# Side-chain substitutions in a minibinder for a PIN domain protein

The target is a PIN domain protein from Sphingobacteriaceae: MKNVFVDTNILIDLLADRPPFSKFAIEIFNLAEKKQVRLFTSSHSYATTHYLLKKHVGEKELRELLYSLLDFIDLISIDKSIIKKSLLSNHKDFEDAIQIFAANSIVGMDFIITRNLKDFKNAGIIVLPPDEVIQFL

The starting binder has 63 residues: NRENMTYKEKELELYDFMLKLRRKRLAISPGEFWPFGGASAEDIREVIQQLEDSKQDFIKRNQ

A model of the two together, with the target as the first chain:
């Protein structure tokens, strides 16, 4: 069973966004529901997902949705160690650095799934877009 | 009480939300901005069908 990390954009693809990435995000979610992959994201991704969706969904409904999603995804806490590593890193985008070090805090993380491969260069974990990663799950 | 929802009820709620948002997107006039990206109505209907099929598969597996 593979351990996979998804960033905020993959959560948006799942919940609200467009084909073709929506199709593959839904497939990854279905594999997690069937317990064929173990799905991870960060607490930062959750906060950002709420921020991006709040204009399109009522506050009560959005919180209920995100609460229910916790049954299907493991949440990585962003602690002081992750922030320190991110601040000292050479990664171009600070937010993406946080996600990289969150993923690396889990022993045996197999993949980081993102559409933004450029910003995840040198992550220390294999980085694949959702359409390419499916064949390895 | 949301704290007492079963795994099955939470999963069905997730499918219904994902469907609701895509159906809302279909109601937006052609050429209007959707903040998460552009797609044709046909592409959105394909995703709706995928979600409906996944929901029915889940229901069938959990009868």
């Amino acid at each position: 069973m593979k351990n996979v990390f998804v960033d905020t954009n993959i959560l948006i693809d799942l919940l609200a966004d467009r084909p073709p990435f929506s199709k593959f995000a839904i497939e990854i979610f279905n594999l997690a529901e069937k317990k064929q992959v173990r799905l991870f994201t960060s607490s930062h991704s959750y906060a950002t997902t709420h921020y991006l969706l709040k204009k399109h969904v009522g506050e009560k409904e959005l919180r209920e949705l995100l609460y229910s999603l916790l049954d299907f995804i493991d949440l990585i806490s962003i602690d002081k160690s992750i922030i320190k590593k991110s601040l000292l890193s050479n990664h171009k985008d600070f937010e993406d650095a946080i996600q990289i070090f969150a993923a690396n805090s889990i022993v045996g993380m197999d993949f980081i799934i993102t559409r933004n491969l450029k910003d995840f260069k040198n992550a220390g974990i294999i980085v694949l877009p959702p359409d390419e990663v499916i064949q390895f799950l | 009480n949301r704290e007492n929802m079963t795994y099955k009820e939470k999963e069905l709620e997730l499918y219904d939300f994902m469907l609701k948002l895509r159906r809302k997107r279909l109601a937006i006039s052609p050429g209007e901005f959707w903040p998460f990206g552009g797609a044709s109505a046909e592409d959105i209907r394909e995703v709706i069908q995928q979600l409906e099929d996944s929901k029915q598969d889940f229901i069938k597996r959990n009868q």

The binder meets the target with two helices and the loop between them. Its first helix crosses a hydrophobic patch that includes target Phe29, Leu65, Leu69 and Phe72, bordered by the acidic Glu33, Glu61, Glu64 and Asp71. The connecting loop lies near target Ile12, Arg18 and His56, and the second helix runs past target Pro19, Ile26 and Asn30.

All structures and outcomes here are computed predictions, not laboratory measurements. Each round makes one substitution in the baseline, the best binder up to that point.

Round 1. With lysine in place of Gly38, the modelled interaction gets stronger. This loop position hydrogen-bonds to target Arg18 through its backbone both before and after the change, so its own contacts do not explain the gain. Binder Arg25 acquires a salt bridge to target Asp17, which may point to an indirect effect. Lys38 joins the baseline.

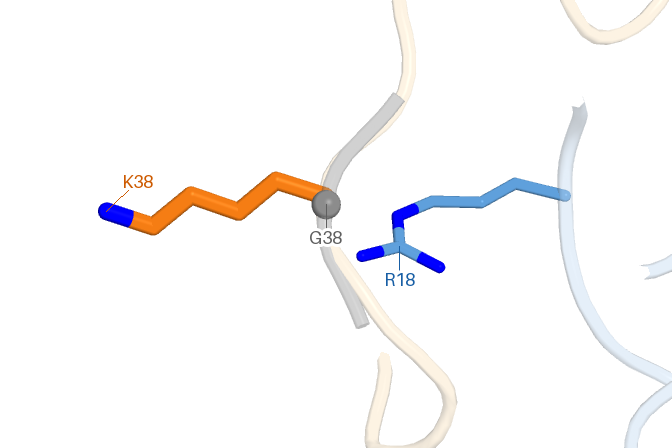
Lysine in place of Gly38 beside target Arg18, with the old residue in gray, the new one in orange and the target's residues in blue. The close-ups each come from a single predicted structure, whose polar contacts are dashed; only those that persist from model to model count as bonds in the text.

Round 2. Valine in place of Glu11 is favored by the calculation. The glutamate, on the first helix, lies against target Phe29, Phe72 and Glu33, bringing negative charges together. Valine still touches Glu33 and Phe72 but is nonpolar, which probably relieves the repulsion and suits the aromatic neighbor. The gain comes despite the loss of binder Arg25's salt bridge, and Val11 is carried forward.

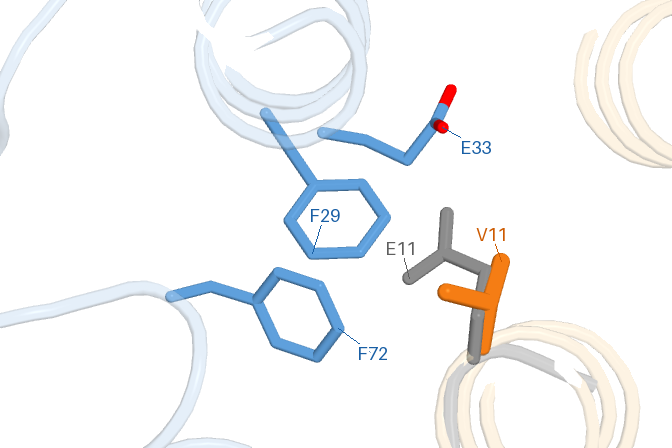
Valine in place of Glu11, with target Phe29, Glu33 and Phe72.

Round 3. Threonine in place of Glu13 leaves the modelled interaction about the same. On the first helix, the glutamate hydrogen-bonds to target Ser68 but sits near the like charge of target Glu64. Threonine gives up that bond and rests against Glu64, while binder Arg2 loses its polar links to both residues. Reduced repulsion may offset these losses. The baseline keeps Glu13.

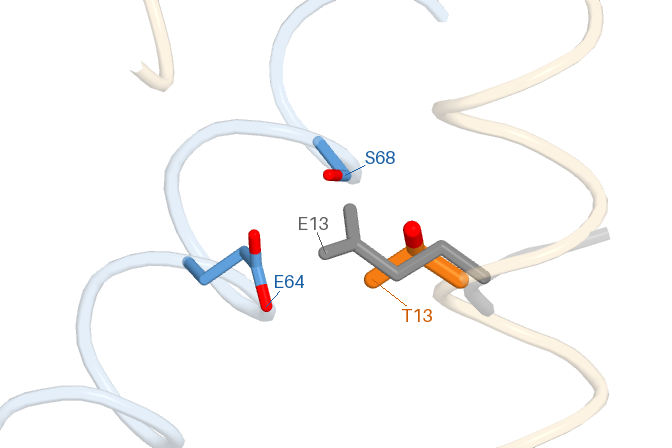
Threonine in place of Glu13, near target Glu64 and Ser68.

Round 4. With arginine in place of Leu21, the modelled interaction gets weaker. Leucine makes a nonpolar contact from the first helix to target Ala16, whereas arginine hydrogen-bonds to the backbone of target His56. Nearby, binder Met18 and Arg22 lose contacts with target Leu15. New links to target Asp17 apparently cannot repay the disturbed packing, and Leu21 stays.

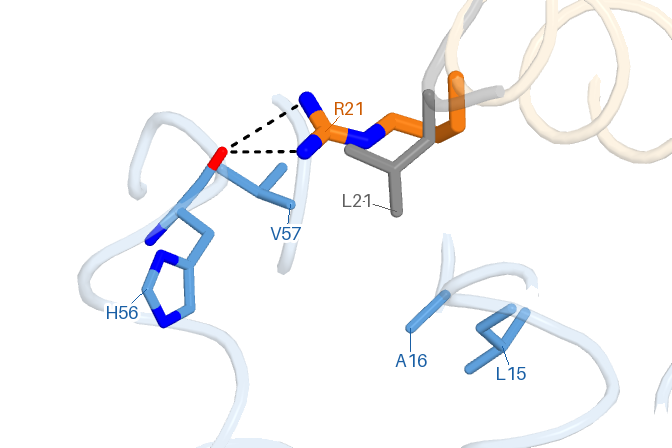
Arginine in place of Leu21, among target Leu15, Ala16, His56 and Val57.

Round 5. Valine in place of Asp43 is strongly disfavored by the calculation. Either residue touches target Pro19 from the second helix, so the direct contact does not explain so large a loss. Elsewhere, binder Arg22 rearranges around target Ala16 and Asp17, and binder Lys24 loses a hydrogen bond to the backbone of target His56. Valine may shift how the helices sit. Asp43 is retained.

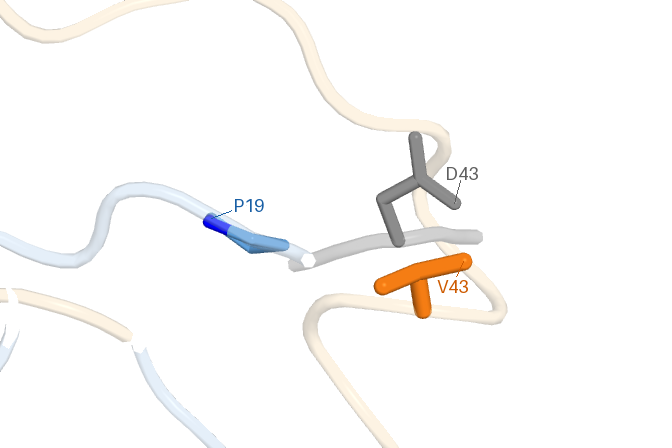
Valine in place of Asp43, next to target Pro19.

Round 6. Tyrosine in place of Phe36 makes little difference to the calculation. From the loop, phenylalanine touches a broad surface that includes target Ile12, Ala16, Leu53 and His56. Tyrosine keeps only the Ile12 contact, but its backbone hydrogen-bonds to target Arg18, and binder Arg25 again pairs with target Asp17. The lost packing seems either dispensable or compensated. The baseline is unchanged.

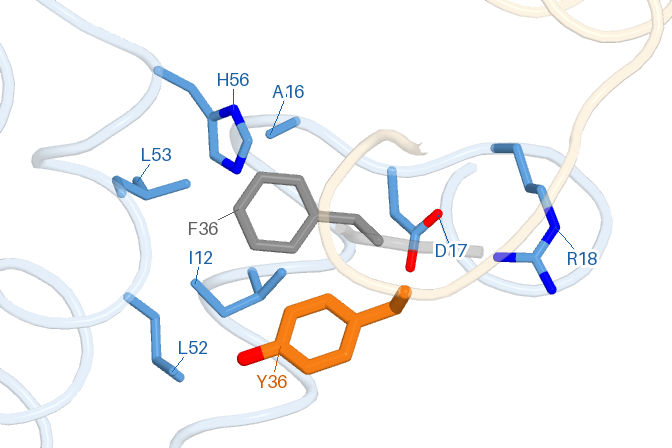
Tyrosine in place of Phe36, with target residues including Ile12, Ala16, Arg18, Leu53 and His56.

Round 7. With tyrosine in place of Lys20, the modelled interaction holds roughly steady. The lysine, on the first helix, forms a salt bridge with target Glu61, while tyrosine finds no lasting partner. That bridge appears to contribute little, as often happens when water competes for both charges. Lys20 remains.

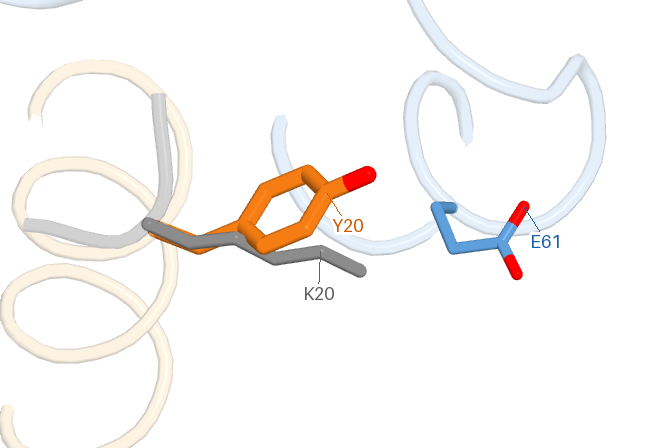
Tyrosine in place of Lys20, shown with target Glu61.

Round 8. Leucine in place of Phe17 strengthens the modelled interaction. The ring on the first helix contacts target Leu15, Val57, Glu61 and Leu65; the smaller leucine lies against target Glu64 and Leu65. Binder Arg2 also switches its salt bridge from target Glu64 to Asp71, and binder Tyr7 reaches target Lys35. Leucine may let the helix settle more comfortably while keeping a hydrophobic contact. Leu17 enters the baseline.

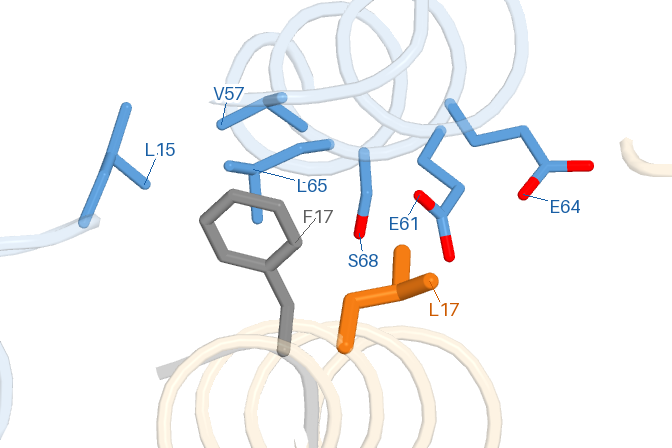
Leucine in place of Phe17, with target Leu15, Val57, Glu61, Glu64, Leu65 and Ser68.

Round 9. Tyrosine in place of Phe33 is neither favored nor disfavored to any clear degree. Both rings only graze target His56 from the loop, so the added hydroxyl presumably has little to act on. The binder keeps Phe33.

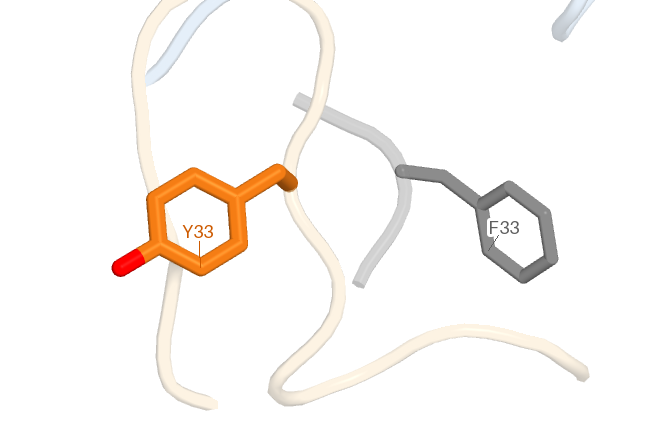
Tyrosine in place of Phe33, with the old binder laid onto the new pose and no target residue near enough to draw.

Round 10. Glycine in place of Phe36 leaves the modelled interaction much as it was. Removing the ring ends its contacts with target Ile12 and Leu52, but the backbone now hydrogen-bonds to target Arg18 and binder Pro35 takes up contact with Leu52. Together with round 6, this suggests an adaptable loop that needs no ring here. Phe36 stays in the baseline.

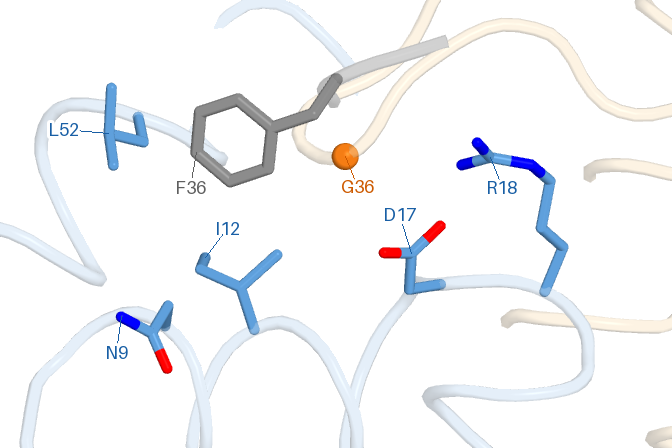
Glycine in place of Phe36, near target Asn9, Ile12, Asp17, Arg18 and Leu52.

Round 11. With glutamine in place of Gly37, the calculation shows no real change. Glycine scarcely reaches target Arg18, whereas glutamine hydrogen-bonds to it and also lies against target Asp17 and Phe21. Its loop neighbors Trp34 and Phe36, however, lose contact with target Ala16 and Ile12, respectively. The loop seems to exchange contacts without profit, and Gly37 is kept.

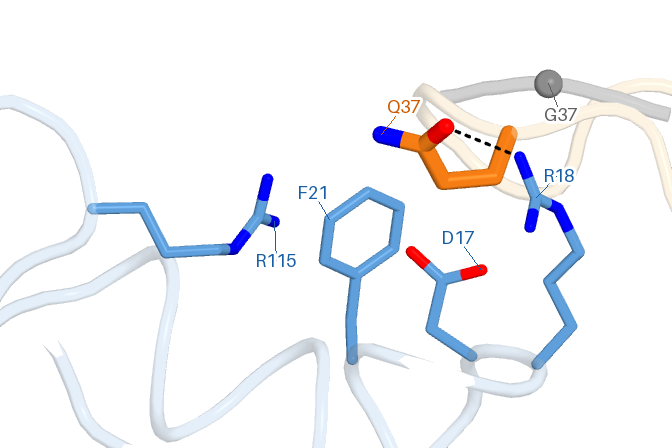
Glutamine in place of Gly37, with target Asp17, Arg18, Phe21 and Arg115.

Round 12. Proline in place of Leu17 makes the modelled interaction much weaker. Proline still touches target Leu65 but no longer Glu64. Binder Glu13 loses its hydrogen bond to target Ser68, and binder Met18 parts from target Phe29. Proline lacks the amide hydrogen that helical bonding requires, so distortion of the first helix is the likely cause. Leu17 stands.

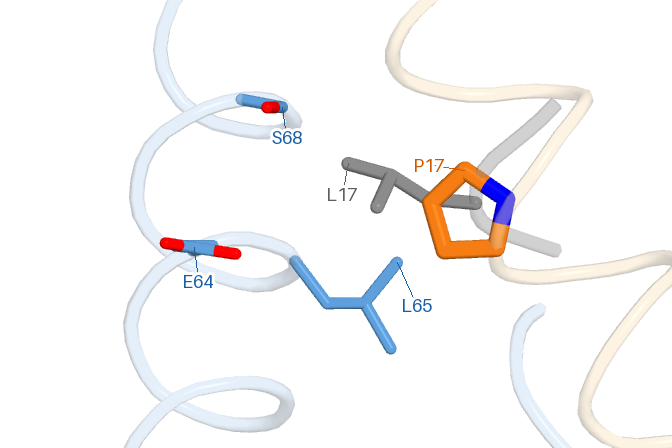
Proline in place of Leu17, beside target Glu64, Leu65 and Ser68.

Round 13. Arginine in place of Trp34 is disfavored by the calculation. The loop tryptophan covers target Ala16, but arginine makes no consistent contact, and binder Val47 also loses touch with target Ser22. A flexible, charged side chain is probably a poor replacement for a broad ring over this nonpolar spot. The baseline retains Trp34.

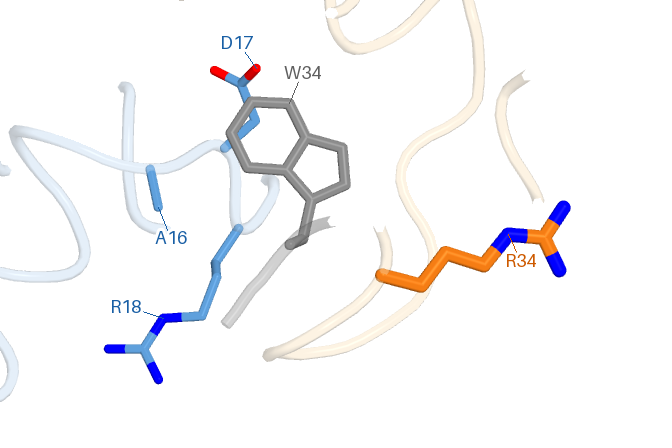
Arginine in place of Trp34, with target Ala16, Asp17 and Arg18.

Round 14. With alanine in place of Lys10, the modelled interaction weakens sharply. Lysine forms a salt bridge from the first helix to target Asp71. Alanine still touches that aspartate but cannot pair with its charge, and the bridge from binder Arg2 disappears too. Charge pairing here appears to matter far more than contact alone, so Lys10 stays.

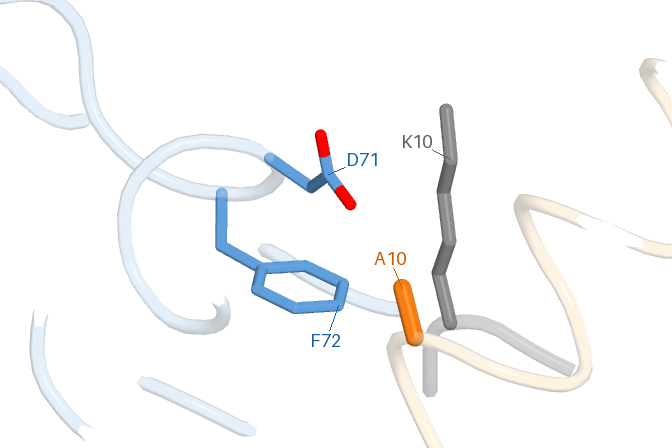
Alanine in place of Lys10, next to target Asp71 and Phe72.

Round 15. Leucine in place of Pro35 is about neutral in the calculation. Proline rests on target Ile12 and Leu53, leucine on target Leu53 and His56, so one nonpolar loop contact seems to replace another. Binder Trp34 and Val47 lose the same contacts as in round 13, suggesting that those losses alone do not explain the earlier penalty. Pro35 remains.

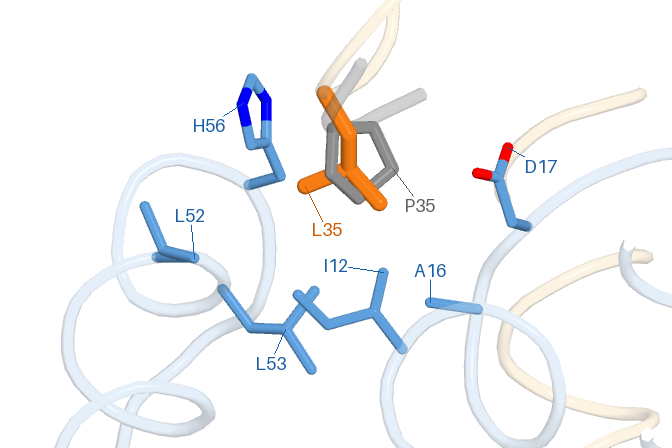
Leucine in place of Pro35, with target residues including Ile12, Ala16, Leu53 and His56.

Round 16. Aspartate in place of Glu46 hardly alters the modelled interaction. The shorter side chain keeps its charge but only brushes target Pro19, which glutamate contacts from the second helix. That contact is probably peripheral, and the baseline keeps Glu46.

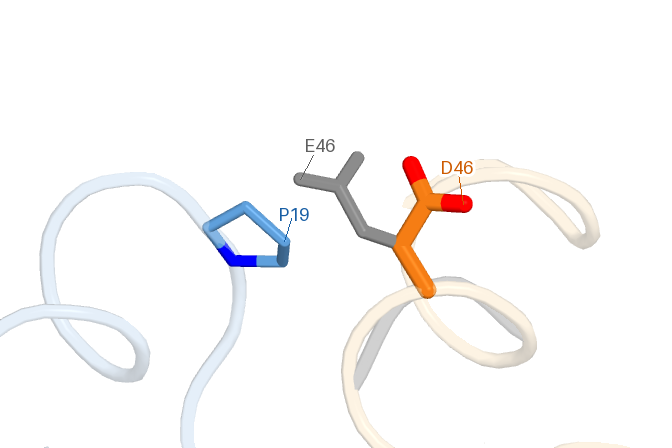
Aspartate in place of Glu46, near target Pro19.

Round 17. Glutamate in place of Lys10 is heavily disfavored by the calculation. The salt bridge to target Asp71 gives way to neighboring negative charges, although glutamate does hydrogen-bond to target Ser68. Binder Arg2 shifts from Asp71 toward target Glu64, and binder Tyr7 loses contacts with target Glu33 and Lys35. As with alanine, the missing positive charge is the likely cause. Lys10 is retained.

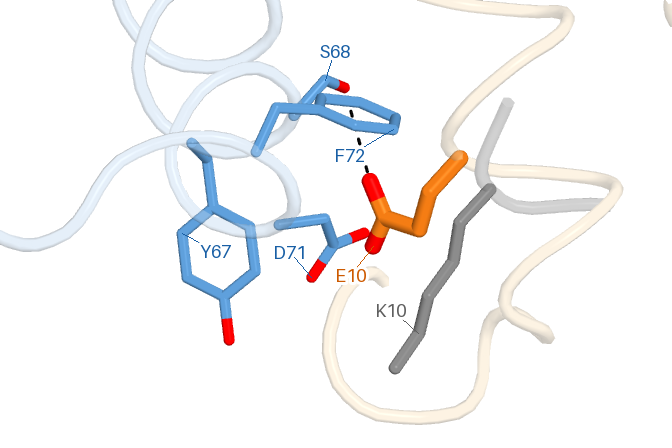
Glutamate in place of Lys10, with target Tyr67, Ser68, Asp71 and Phe72.

Round 18. With leucine in place of Arg2, the modelled interaction gets far weaker. From the N-terminal loop, arginine lies against target Tyr67 and forms a salt bridge with target Asp71. Leucine touches target Tyr67 and Glu64 but offers no charge, and binder Tyr7, Val11 and Glu13 also lose contacts. The bridge may help hold this end of the first helix in position. Arg2 stays.

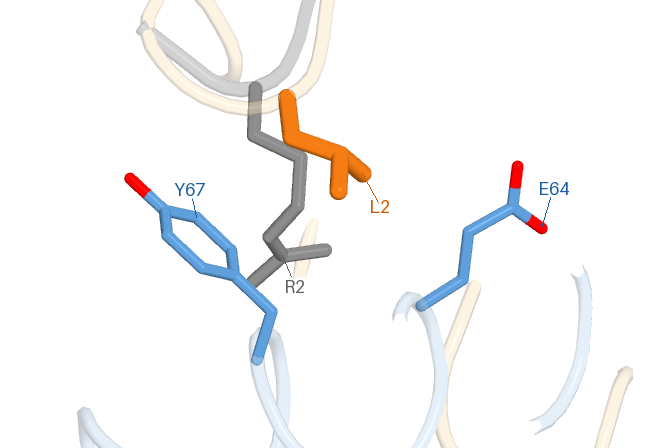
Leucine in place of Arg2 near target Glu64 and Tyr67, with the old binder laid onto the new pose.

The best design of the series is the baseline from round 8, which carries Val11, Leu17 and Lys38. The calculation strongly favors it over the starting binder and predicts its interface with confidence.

Its sequence is: NRENMTYKEKVLELYDLMLKLRRKRLAISPGEFWPFGKASAEDIREVIQQLEDSKQDFIKRNQ

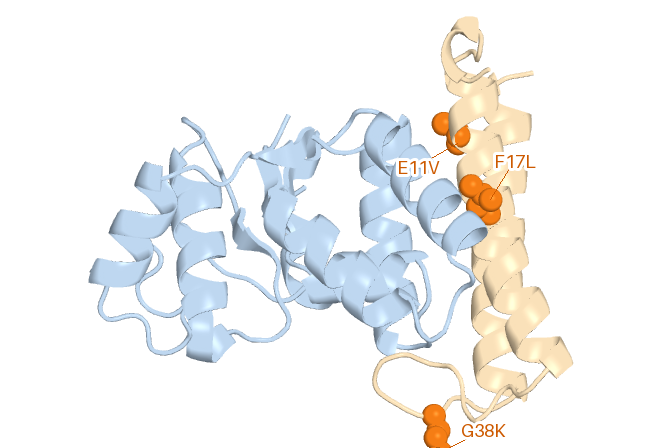
The whole final complex, with the target in pale blue, the binder in pale orange and the side chains that differ from the start as orange spheres.

For this target, the predictions most clearly favor positive side chains at binder positions 2 and 10, where they pair with target Asp71. Salt bridges are not equally valuable, since the one from binder Lys20 can go at little cost. Along the first helix, the favored residues are nonpolar and modest in size: valine at 11 beside target Glu33 and Phe72, leucine at 17 against target Leu65, and leucine at 21 over target Ala16. Binder Leu14 and Met18 complete the hydrophobic face, and binder Arg22 hydrogen-bonds to the target backbone, though no substitution tests these three.

In the binder's connecting loop, the predictions favor tryptophan over arginine at 34 and lysine over glycine at 38, while positions 33, 35, 36 and 37 tolerate the substitutions tried. They disfavor removing the positive charge at binder position 2 or 10, glutamate at 11, proline at 17, arginine at 21 and, for reasons the contacts leave unclear, valine in place of Asp43.